The target was the Tat pathway signal sequence domain protein from Thiocapsa.

Target sequence: MNHRNLMQALLLLSIGTFTGIGSAQEIKLELNKMEPQPETKACRAYLVFDNSAGPAIEALQLDLILFDQAGVIVRRLAVDTAPLRAAKTTVKLFDIPVLDCADIRRILINEVLECRDAEGPQTDCIERLTLSTRAETQLVK

Starting antibody Fv, numbered sequentially along each chain: VH: QVQLVQSGAEVKKPGSSVKVSCKASGGTFSDISIHWVRQAPGQGLEWIGRIRPISDYTNYNQKFKGRATITADKSTSTAYMELSSLRSEDTAVYYCARFIDPTDLLLDYWGQGTLVTVSS VL: QIQLTQSPSSLSASVGDRVTITCSASSSDFNIYWYQQKPGKAPKAWIYYTKYLESGVPSRFSGSGSGTDYTLTISSLQPEDFATYYCQQRFGRPYTFGGGTKVEIK

This is the structural model for those sequences.
């Protein structure tokens, strides 16, 4: 093996590792807004799902744990967020009854309870989720 | 003002099928779930399954998978539950229901029930 | 599948009594829904998310829960409270109900 072949192999490895491609089938989930509902005293959460990188999602059920400002669990919800069409951003809303939005410090996606696409059940959907928030409430997994 | 109105009572022979309808009014039909629950005489409540009409996505209690078929017709705002290979223990009142769901922002509501009697 | 065990299965109590019905889950830390059902009628939604009363439910009713154990309490039983009460979970599929508690007025 001569030096030119070794140099070409190293260049190919460098190019392959340098580009930093985002995860295939990534689902971007943004907590966009937490909005008080005075009539019901609920807190409305606005979830924005950007499903531009992967297939349509037929089922996506999230196990959400909500923490108050003292770090104590105050709610646990199983939230059904599908369908999510391929190449589309979808907004999903849910209400948290009788809890001020300001009292919710953090929302944890504890587990993905169900995830399905056209090929059937998927087991890695927690890893496909990329989280962000525009609210003061944290969104973590 | 959500209303769920079910089809009338039915008497069936063992081995036959029954199809119960559930017409929804007073709300959005296609992007909520319609659930089916039954209650045998003097017994408790048993979840059969659900459909989300916007996608025709269904979930069934494993006990009924293979015998129960849940469908929806968005144009008439009507859900259906068909139960095949009927037995005497399938005698029950069958309910359709909408359950409060954080993402659907709906209140619970139940249909009036449909008595299905299976007798030889 | 998440099992819900209600107790007692039936009880008799006098008007004015405090009544407590329990619902024990085989898995922990989710919300419970309660229904009231009178004979010949469909179940009525009564309590949602463990402790919140549905519209029109009298304030003598309350719900609570900790860990795997949840309760429905009637602080001062009234004649119109004669019914069967069911708990339900919607966290895991299949959705399941407790076996019911029949409340009879002495």
């Amino acid at each position: 093996m001569n030096h030119r072949n070794l140099m070409q192999a190293l260049l190919l490895l460098s190019i392959g590792t340098f580009t930093g491609i985002g995860s295939a089938q990534e689902i971007k989930l943004e907590l966009n807004k937490m909005e008080p509902q005075p009539e019901t005293k609920a807190c409305r959460a606005y979830l924005v799902f950007d499903n531009s990188a992967g297939p349509a999602i037929e089922a996506l059920q999230l196990d959400l744990i909500l923490f108050d400002q003292a770090g104590v669990i105050v709610r646990r919800l199983a939230v059904d967020t599908a369908p999510l069409r391929a190449a589309k951003t979808t907004v999903k809303l849910f209400d948290i009854p009788v809890l001020d939005c300001a009292d919710i410090r953090r929302i944890l996606i504890n587990e993905v309870l169900e995830c399905r696409d056209a090929e059937g059940p998927q087991t890695d959907c927690i890893e496909r989720l990329t989280l962000s928030t525009r609210a003061e409430t944290q969104l973590v997994k | 003002q959500v209303q769920l109105v079910q089809s009338g009572a039915e008497v069936k022979k063992p081995g036959s099928s029954v199809k119960v309808s559930c017409k929804a009014s007073g709300g959005t039909f296609s992007d909520i779930s319609i659930h089916w629950v039954r209650q045998a005489p003097g017994q408790g409540l048993e979840w059969i399954g659900r459909i989300r009409p916007i996608s025709d996505y269904t979930n069934y209690n494993q006990k009924f998978k293979g015998r129960a078929t849940i469908t929806a017709d968005k144009s008439t705002s009507t859900a259906y539950m068909e139960l095949s290979s009927l037995r005497s223990e399938d005698t029950a009142v069958y309910y359709c229901a909408r359950f409060i769901d954080p993402t659907d922002l709906l209140l619970d509501y139940w249909g009036q029930g449909t008595l299905v009697t299976v007798s030889s | 599948q998440i099992q819900l065990t209600q107790s007692p299965s039936s009880l008799s109590a006098s008007v004015g009594d405090r009544v407590t019905i329990t619902c024990s889950a085989s898995s922990s830390d989710f919300n419970i829904y309660w229904y009231q059902q009178k004979p010949g009628k469909a179940p009525k939604a009564w309590i949602y998310y463990t402790k919140y009363l549905e519209s029109g439910v009298p304030s003598r009713f309350s719900g609570s829960g900790s860990g795997t154990d949840y309760t429905l309490t009637i602080s001062s039983l009234q004649p119109e409270d004669f019914a069967t009460y069911y708990c339900q979970q919607r966290f895991g599929r299949p959705y399941t109900f407790g076996g019911g508690t029949k409340v009879e007025i002495k």

All structures and effects on binding described here were computed, not measured, and may be mistaken.

The first variant put threonine in place of heavy-chain Asp101, and predicted affinity increased sharply. Neither side chain at this CDR-H3 position touched the target steadily. Elsewhere, light-chain Asp29 and Tyr52 gained hydrogen bonds to the backbone of target Arg76 and Thr40, respectively, while heavy-chain Pro102 lost some packing. Removing the charge may have helped indirectly, by changing how the loops sat. This variant became the parent sequence.

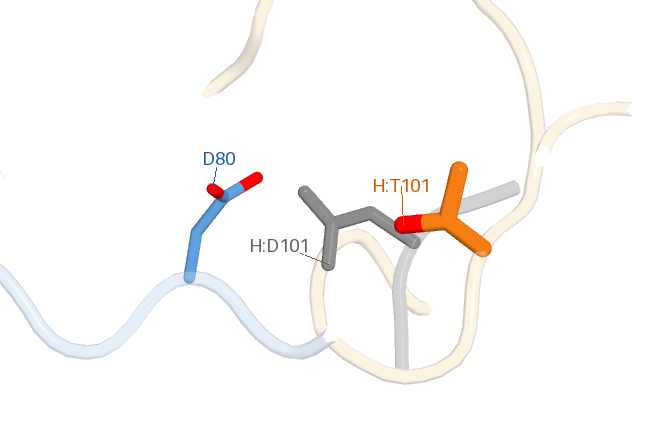
Threonine in place of heavy-chain Asp101 near target Asp80, with the old side chain gray, the new one orange and the target blue. Each close-up shows one of several predicted models, with close polar atoms joined by dashes; the discussion ignores those that don't recur across predictions.

Serine in place of heavy-chain Thr103, isoleucine in place of heavy-chain Leu105 and leucine in place of light-chain Phe30 together caused a large decrease in predicted affinity. Ser103 traded contact with target Val79 for a hydrogen bond to the target Asp80 backbone, Ile105 stayed against target Asp95, and Leu30 lost a faint contact with target Arg76. A salt bridge between heavy-chain Arg52 and target Asp80 also disappeared. No single swap could be blamed, and none was kept.

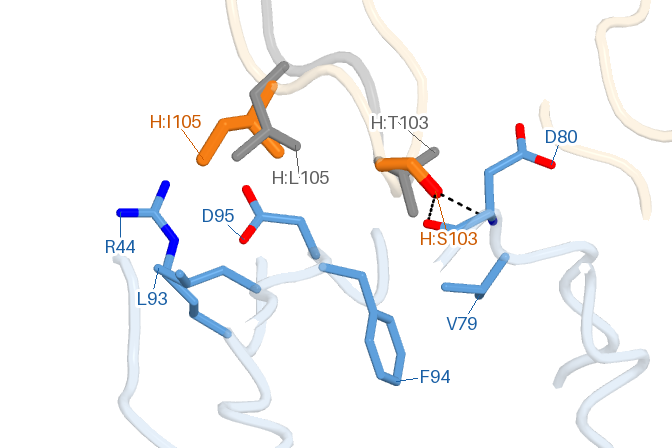
Serine and isoleucine in place of heavy-chain Thr103 and Leu105, with target Val79, Asp80 and Asp95.

With histidine in place of light-chain Tyr52, predicted affinity decreased. The CDR-L2 tyrosine had hydrogen-bonded to the backbone of target Thr40 and Lys41 and rested against Thr40 and Val98. Histidine kept only the bond to Thr40, probably because its smaller ring could not span the patch. Tyrosine stayed.

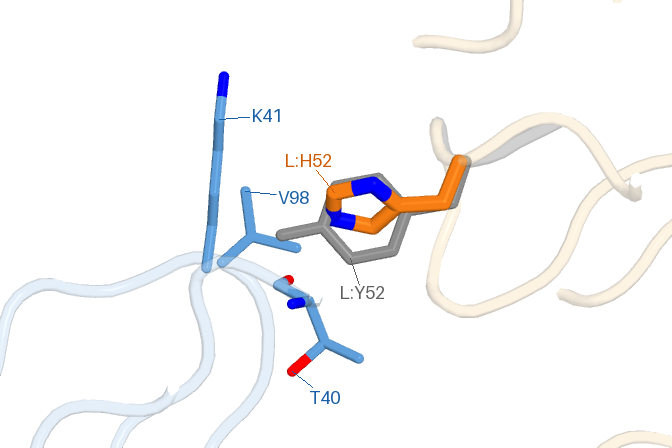
Histidine in place of light-chain Tyr52, with target Thr40, Lys41 and Val98.

Glutamine in place of light-chain Asn31 left predicted affinity essentially unchanged. The CDR-L1 asparagine had grazed target Arg75 and Pro97, whereas the longer glutamine settled against Pro97. That closer contact brought no evident benefit, and the swap was dropped.

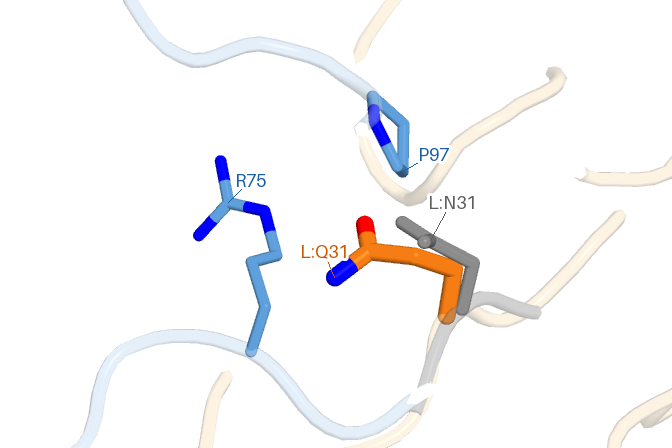
Glutamine in place of light-chain Asn31, with target Arg75 and Pro97.

Predicted affinity decreased with tryptophan in place of light-chain Phe30. Both rings merely brushed target Arg76, but neighboring light-chain Asp29 lost its backbone hydrogen bond to that residue, and two CDR-L2 contacts went as well. The extra bulk may have shifted the light chain without adding useful packing of its own. The parent sequence was retained.

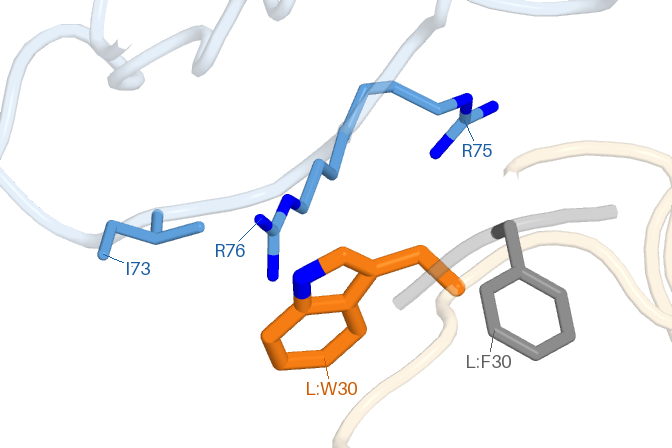
Tryptophan in place of light-chain Phe30, with target Ile73, Arg75 and Arg76.

The next variant combined asparagine in place of heavy-chain Ser55, aspartate in place of heavy-chain Leu106 and tyrosine in place of light-chain Arg93, and predicted affinity increased. Where serine had made no stable contact, Asn55 hydrogen-bonded to the backbone of target Glu58 and lay against target Pro83. Its CDR-H2 neighbor Arg52 gained contacts with target Glu58, Ala82 and Pro83. Position 106 made no lasting contact either way, while Tyr93 gave up arginine's salt bridges to target Asp80 and Glu114. A better seated CDR-H2 may have outweighed that loss, although the swaps were not tested separately. All three entered the parent sequence.

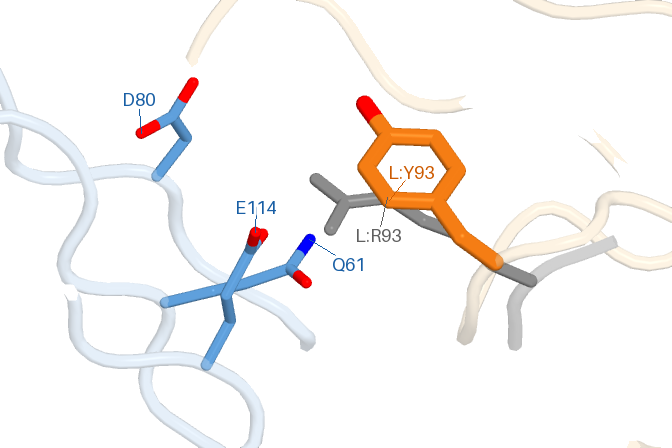
Tyrosine in place of light-chain Arg93, with target Gln61, Asp80 and Glu114.

Three heavy-chain swaps, glutamate in place of Arg52, valine in place of Ile54 and glycine in place of Tyr57, decreased predicted affinity greatly. All three positions lost their hold on the target: Arg52 had formed a salt bridge with Asp80, Ile54 had touched Pro83, and Tyr57 had hydrogen-bonded to Glu114 and Arg116. Placing a negative charge near an acidic patch and removing a broad ring were both plausible costs. The variant was set aside.

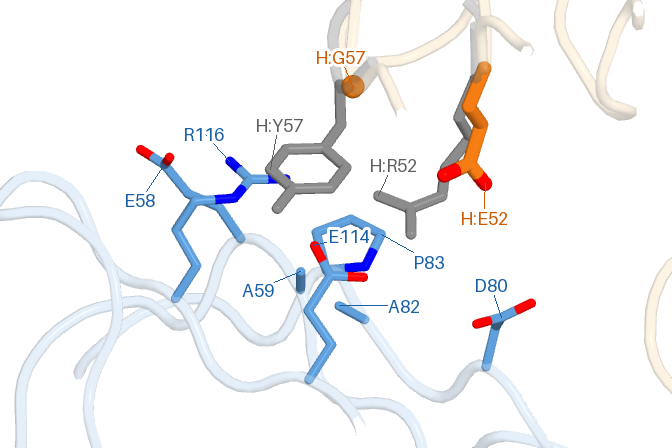
Glycine and glutamate in place of heavy-chain Tyr57 and Arg52, with target Glu58, Asp80, Glu114 and Arg116.

Phenylalanine in place of heavy-chain Pro102 brought a decrease in predicted affinity. It preserved the backbone hydrogen bond to target Asp95 and the packing against Leu77 and Phe94, and even reached Val79 and Pro97, so the contacts did not explain the result. Proline restricts backbone motion and may have held CDR-H3 in a useful shape. It was kept.

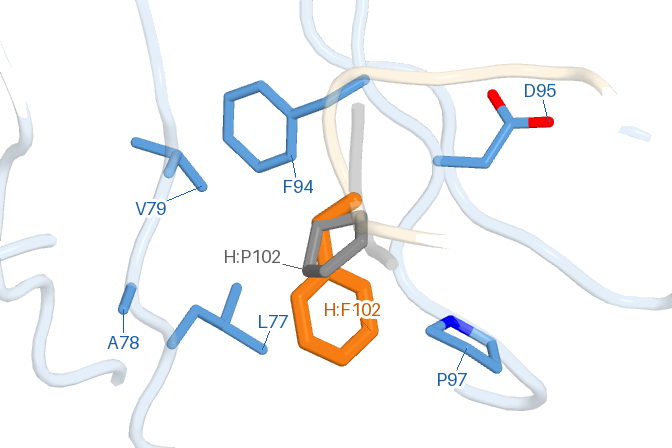
Phenylalanine in place of heavy-chain Pro102, with target Leu77, Val79, Phe94, Asp95 and Pro97.

Tried alone, serine in place of heavy-chain Thr103 made little difference to predicted affinity. It again lost target Val79 and gained a hydrogen bond to the Asp80 backbone, apparently an even trade. This suggested that serine alone had not caused the earlier triple swap's large decrease, though the parent sequence had since changed. Threonine remained.

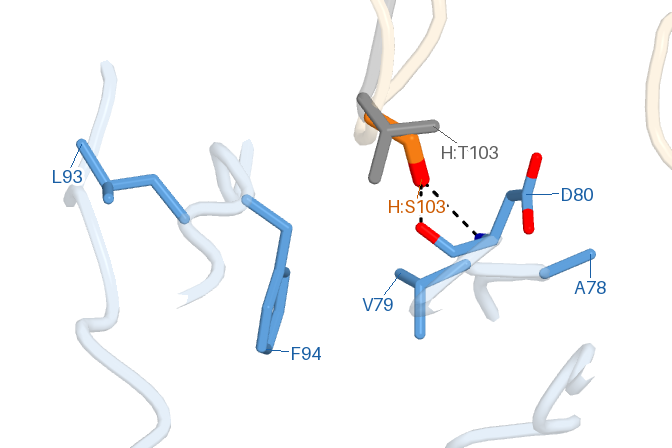
Serine in place of heavy-chain Thr103, with target Val79 and Asp80.

A steep decrease in predicted affinity followed when the heavy chain received isoleucine in place of Arg52, glutamine in place of Thr103 and alanine in place of Leu105. The complex could not be modelled reliably, leaving the new contacts unknown. In the parent sequence, Arg52 had paired with target Asp80, Thr103 had touched Val79 and Asp80, and Leu105 had leaned on Asp95. Losing some of these interactions may have mattered. The swaps were discarded.

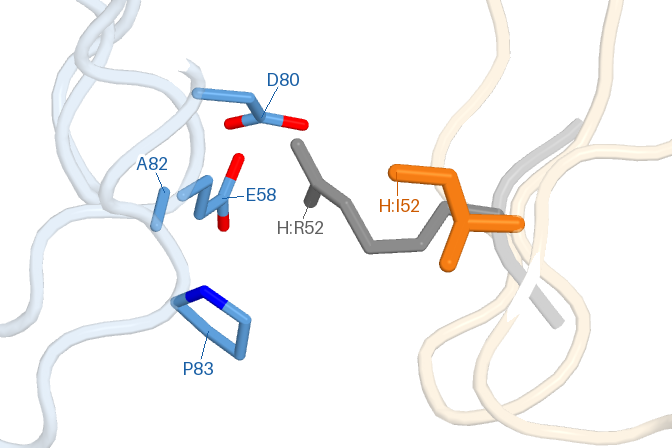
Isoleucine in place of heavy-chain Arg52, overlaid on the parent's pose, with target Glu58, Asp80, Ala82 and Pro83.

Asparagine in place of heavy-chain Tyr57 decreased predicted affinity. Tyrosine had covered target Glu58, Ala59, Glu114 and Arg116, hydrogen-bonding to the last two, while asparagine only skimmed part of that surface. The salt bridge from heavy-chain Arg50 to target Asp80 also vanished. A small polar group seemed unable to replace the ring, so tyrosine stayed.

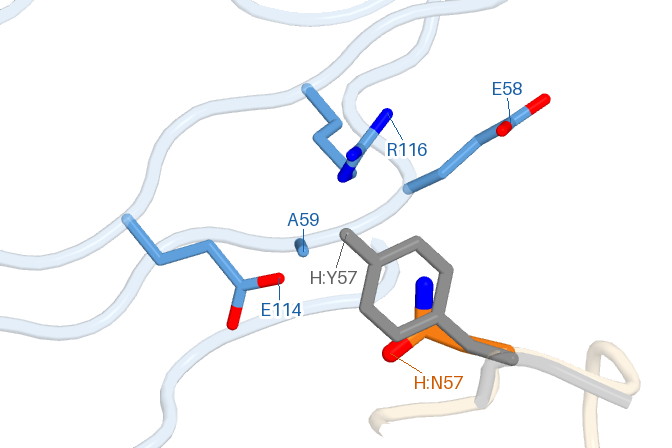
Asparagine in place of heavy-chain Tyr57, with target Glu58, Ala59, Glu114 and Arg116.

Predicted affinity held about level with three light-chain swaps: isoleucine in place of Ser28, leucine in place of Phe30 and glycine in place of Tyr93. Position 28 bonded to target Arg76 through its backbone, which isoleucine could do too. Positions 30 and 93 lost only marginal contacts, suggesting that those rings had contributed little directly. The parent sequence was left as it was.

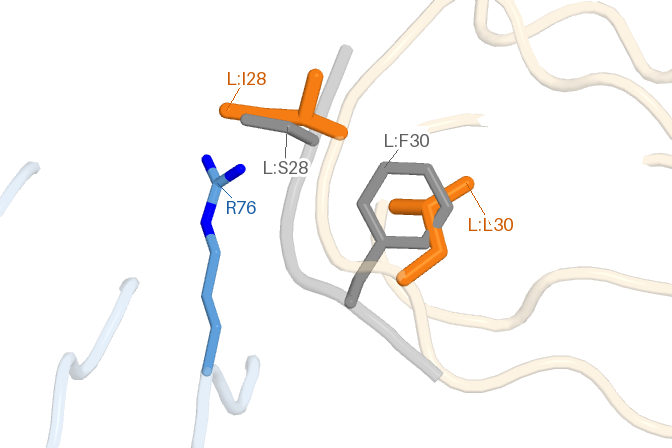
Isoleucine and leucine in place of light-chain Ser28 and Phe30, with target Arg76.

With lysine in place of heavy-chain Tyr57, predicted affinity decreased markedly. Lysine formed a salt bridge with target Glu114 and still touched Ala59, but no longer met Glu58 or Arg116, and heavy-chain Arg50 and Arg52 both lost contacts. A complementary charge apparently could not make up for the ring's broad coverage, and the swap was rejected.

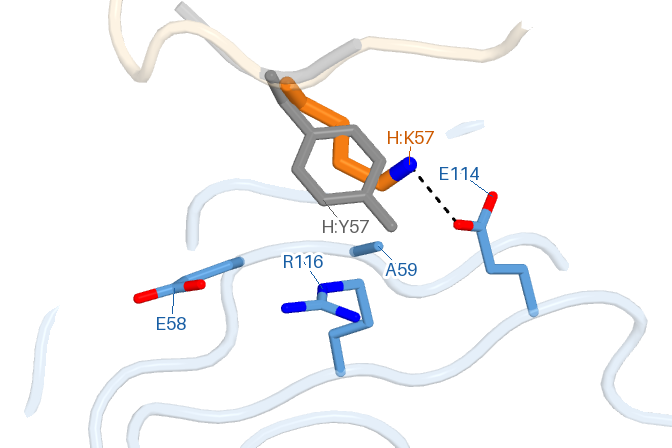
Lysine in place of heavy-chain Tyr57, with target Glu58, Ala59, Glu114 and Arg116.

Glutamine in place of heavy-chain Thr103, now on its own, produced no clear change in predicted affinity and was not adopted. Like serine, it exchanged contact with target Val79 for a hydrogen bond to the Asp80 backbone. This tolerance pointed to the loss of heavy-chain Arg52, Leu105 or both as the likelier problem in the triple swap that had included glutamine.

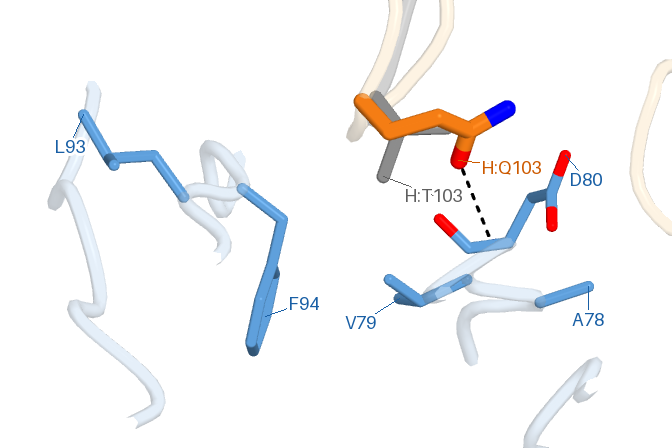
Glutamine in place of heavy-chain Thr103, with target Val79 and Asp80.

Isoleucine in place of light-chain Phe30 increased predicted affinity. It touched target Arg76 as lightly as phenylalanine had, but light-chain Tyr49 gained contact with target Arg75 and a hydrogen bond to the Arg76 backbone. The compact, branched side chain may have let nearby loops settle. Size might not have been the whole reason, since leucine had shown no benefit here, albeit only alongside other swaps. Isoleucine joined the parent sequence.

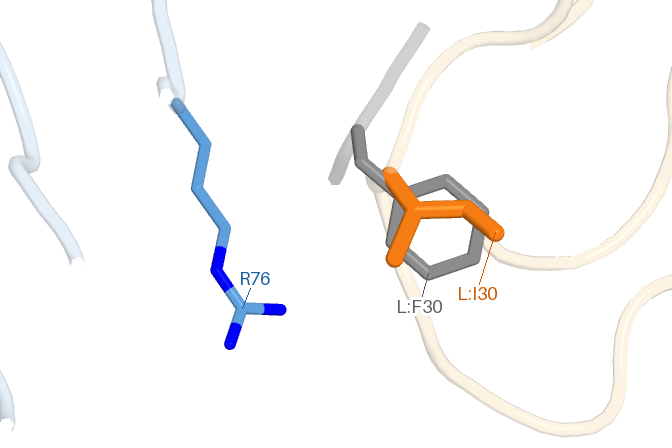
Isoleucine in place of light-chain Phe30, with target Arg76.

Predicted affinity stayed about the same with valine in place of heavy-chain Ile54. Both side chains rested on target Pro83, so isoleucine's extra carbon appeared dispensable. The earlier decrease involving this valine therefore probably came from the swaps at heavy-chain Arg52, Tyr57 or both. Isoleucine was retained.

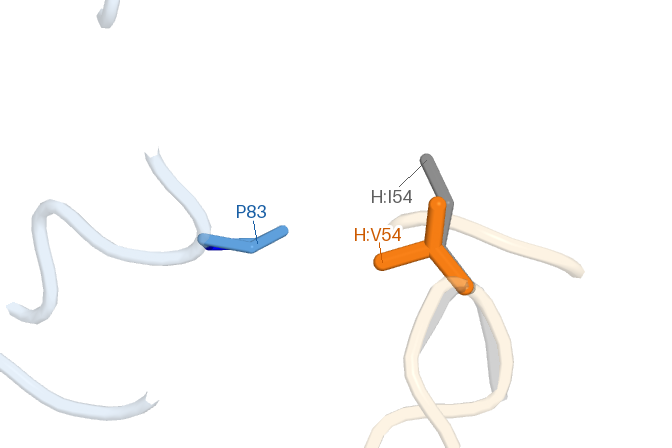
Valine in place of heavy-chain Ile54, with target Pro83.

The best design overall carried heavy-chain Asn55, Thr101 and Asp106 with light-chain Ile30 and Tyr93. Its interface was modelled with confidence, and its predicted affinity was far above that of the start.

Final sequence: VH: QVQLVQSGAEVKKPGSSVKVSCKASGGTFSDISIHWVRQAPGQGLEWIGRIRPINDYTNYNQKFKGRATITADKSTSTAYMELSSLRSEDTAVYYCARFITPTDLDLDYWGQGTLVTVSS VL: QIQLTQSPSSLSASVGDRVTITCSASSSDINIYWYQQKPGKAPKAWIYYTKYLESGVPSRFSGSGSGTDYTLTISSLQPEDFATYYCQQRFGYPYTFGGGTKVEIK

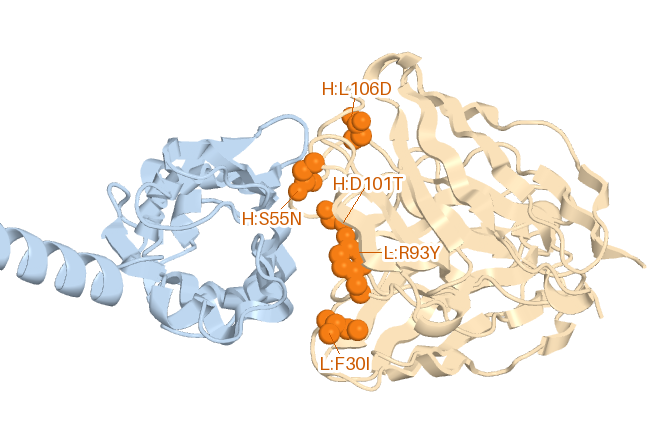
The whole final complex, with the target pale blue, the antibody pale orange and the side chains that differ from the start as orange spheres.

Taken together, the predictions favored a heavy chain that met target Asp80 with positive charges, Arg50 and Arg52, and covered the patch around target Glu114 with Tyr57, a ring able to form hydrogen bonds. Beside target Pro83, heavy-chain position 54 accepted isoleucine or valine, and Asn55 belonged to a favorable combination. In CDR-H3, the predictions preferred neutral threonine to aspartate at 101 and proline to phenylalanine at 102. Position 103 tolerated threonine, serine or glutamine, while Leu105 seemed safest left alone, though it was never changed singly.

On the light chain, aromatic Tyr49, Tyr52 and Phe91 carried the contacts around target Arg75 to Ala78, Pro97 and Val98, and isoleucine was favored at position 30. The predictions argued against tryptophan there, histidine at light-chain 52, asparagine or lysine at heavy-chain 57, and combinations that removed heavy-chain Arg52. An added contact or salt bridge was not in itself enough to increase predicted affinity.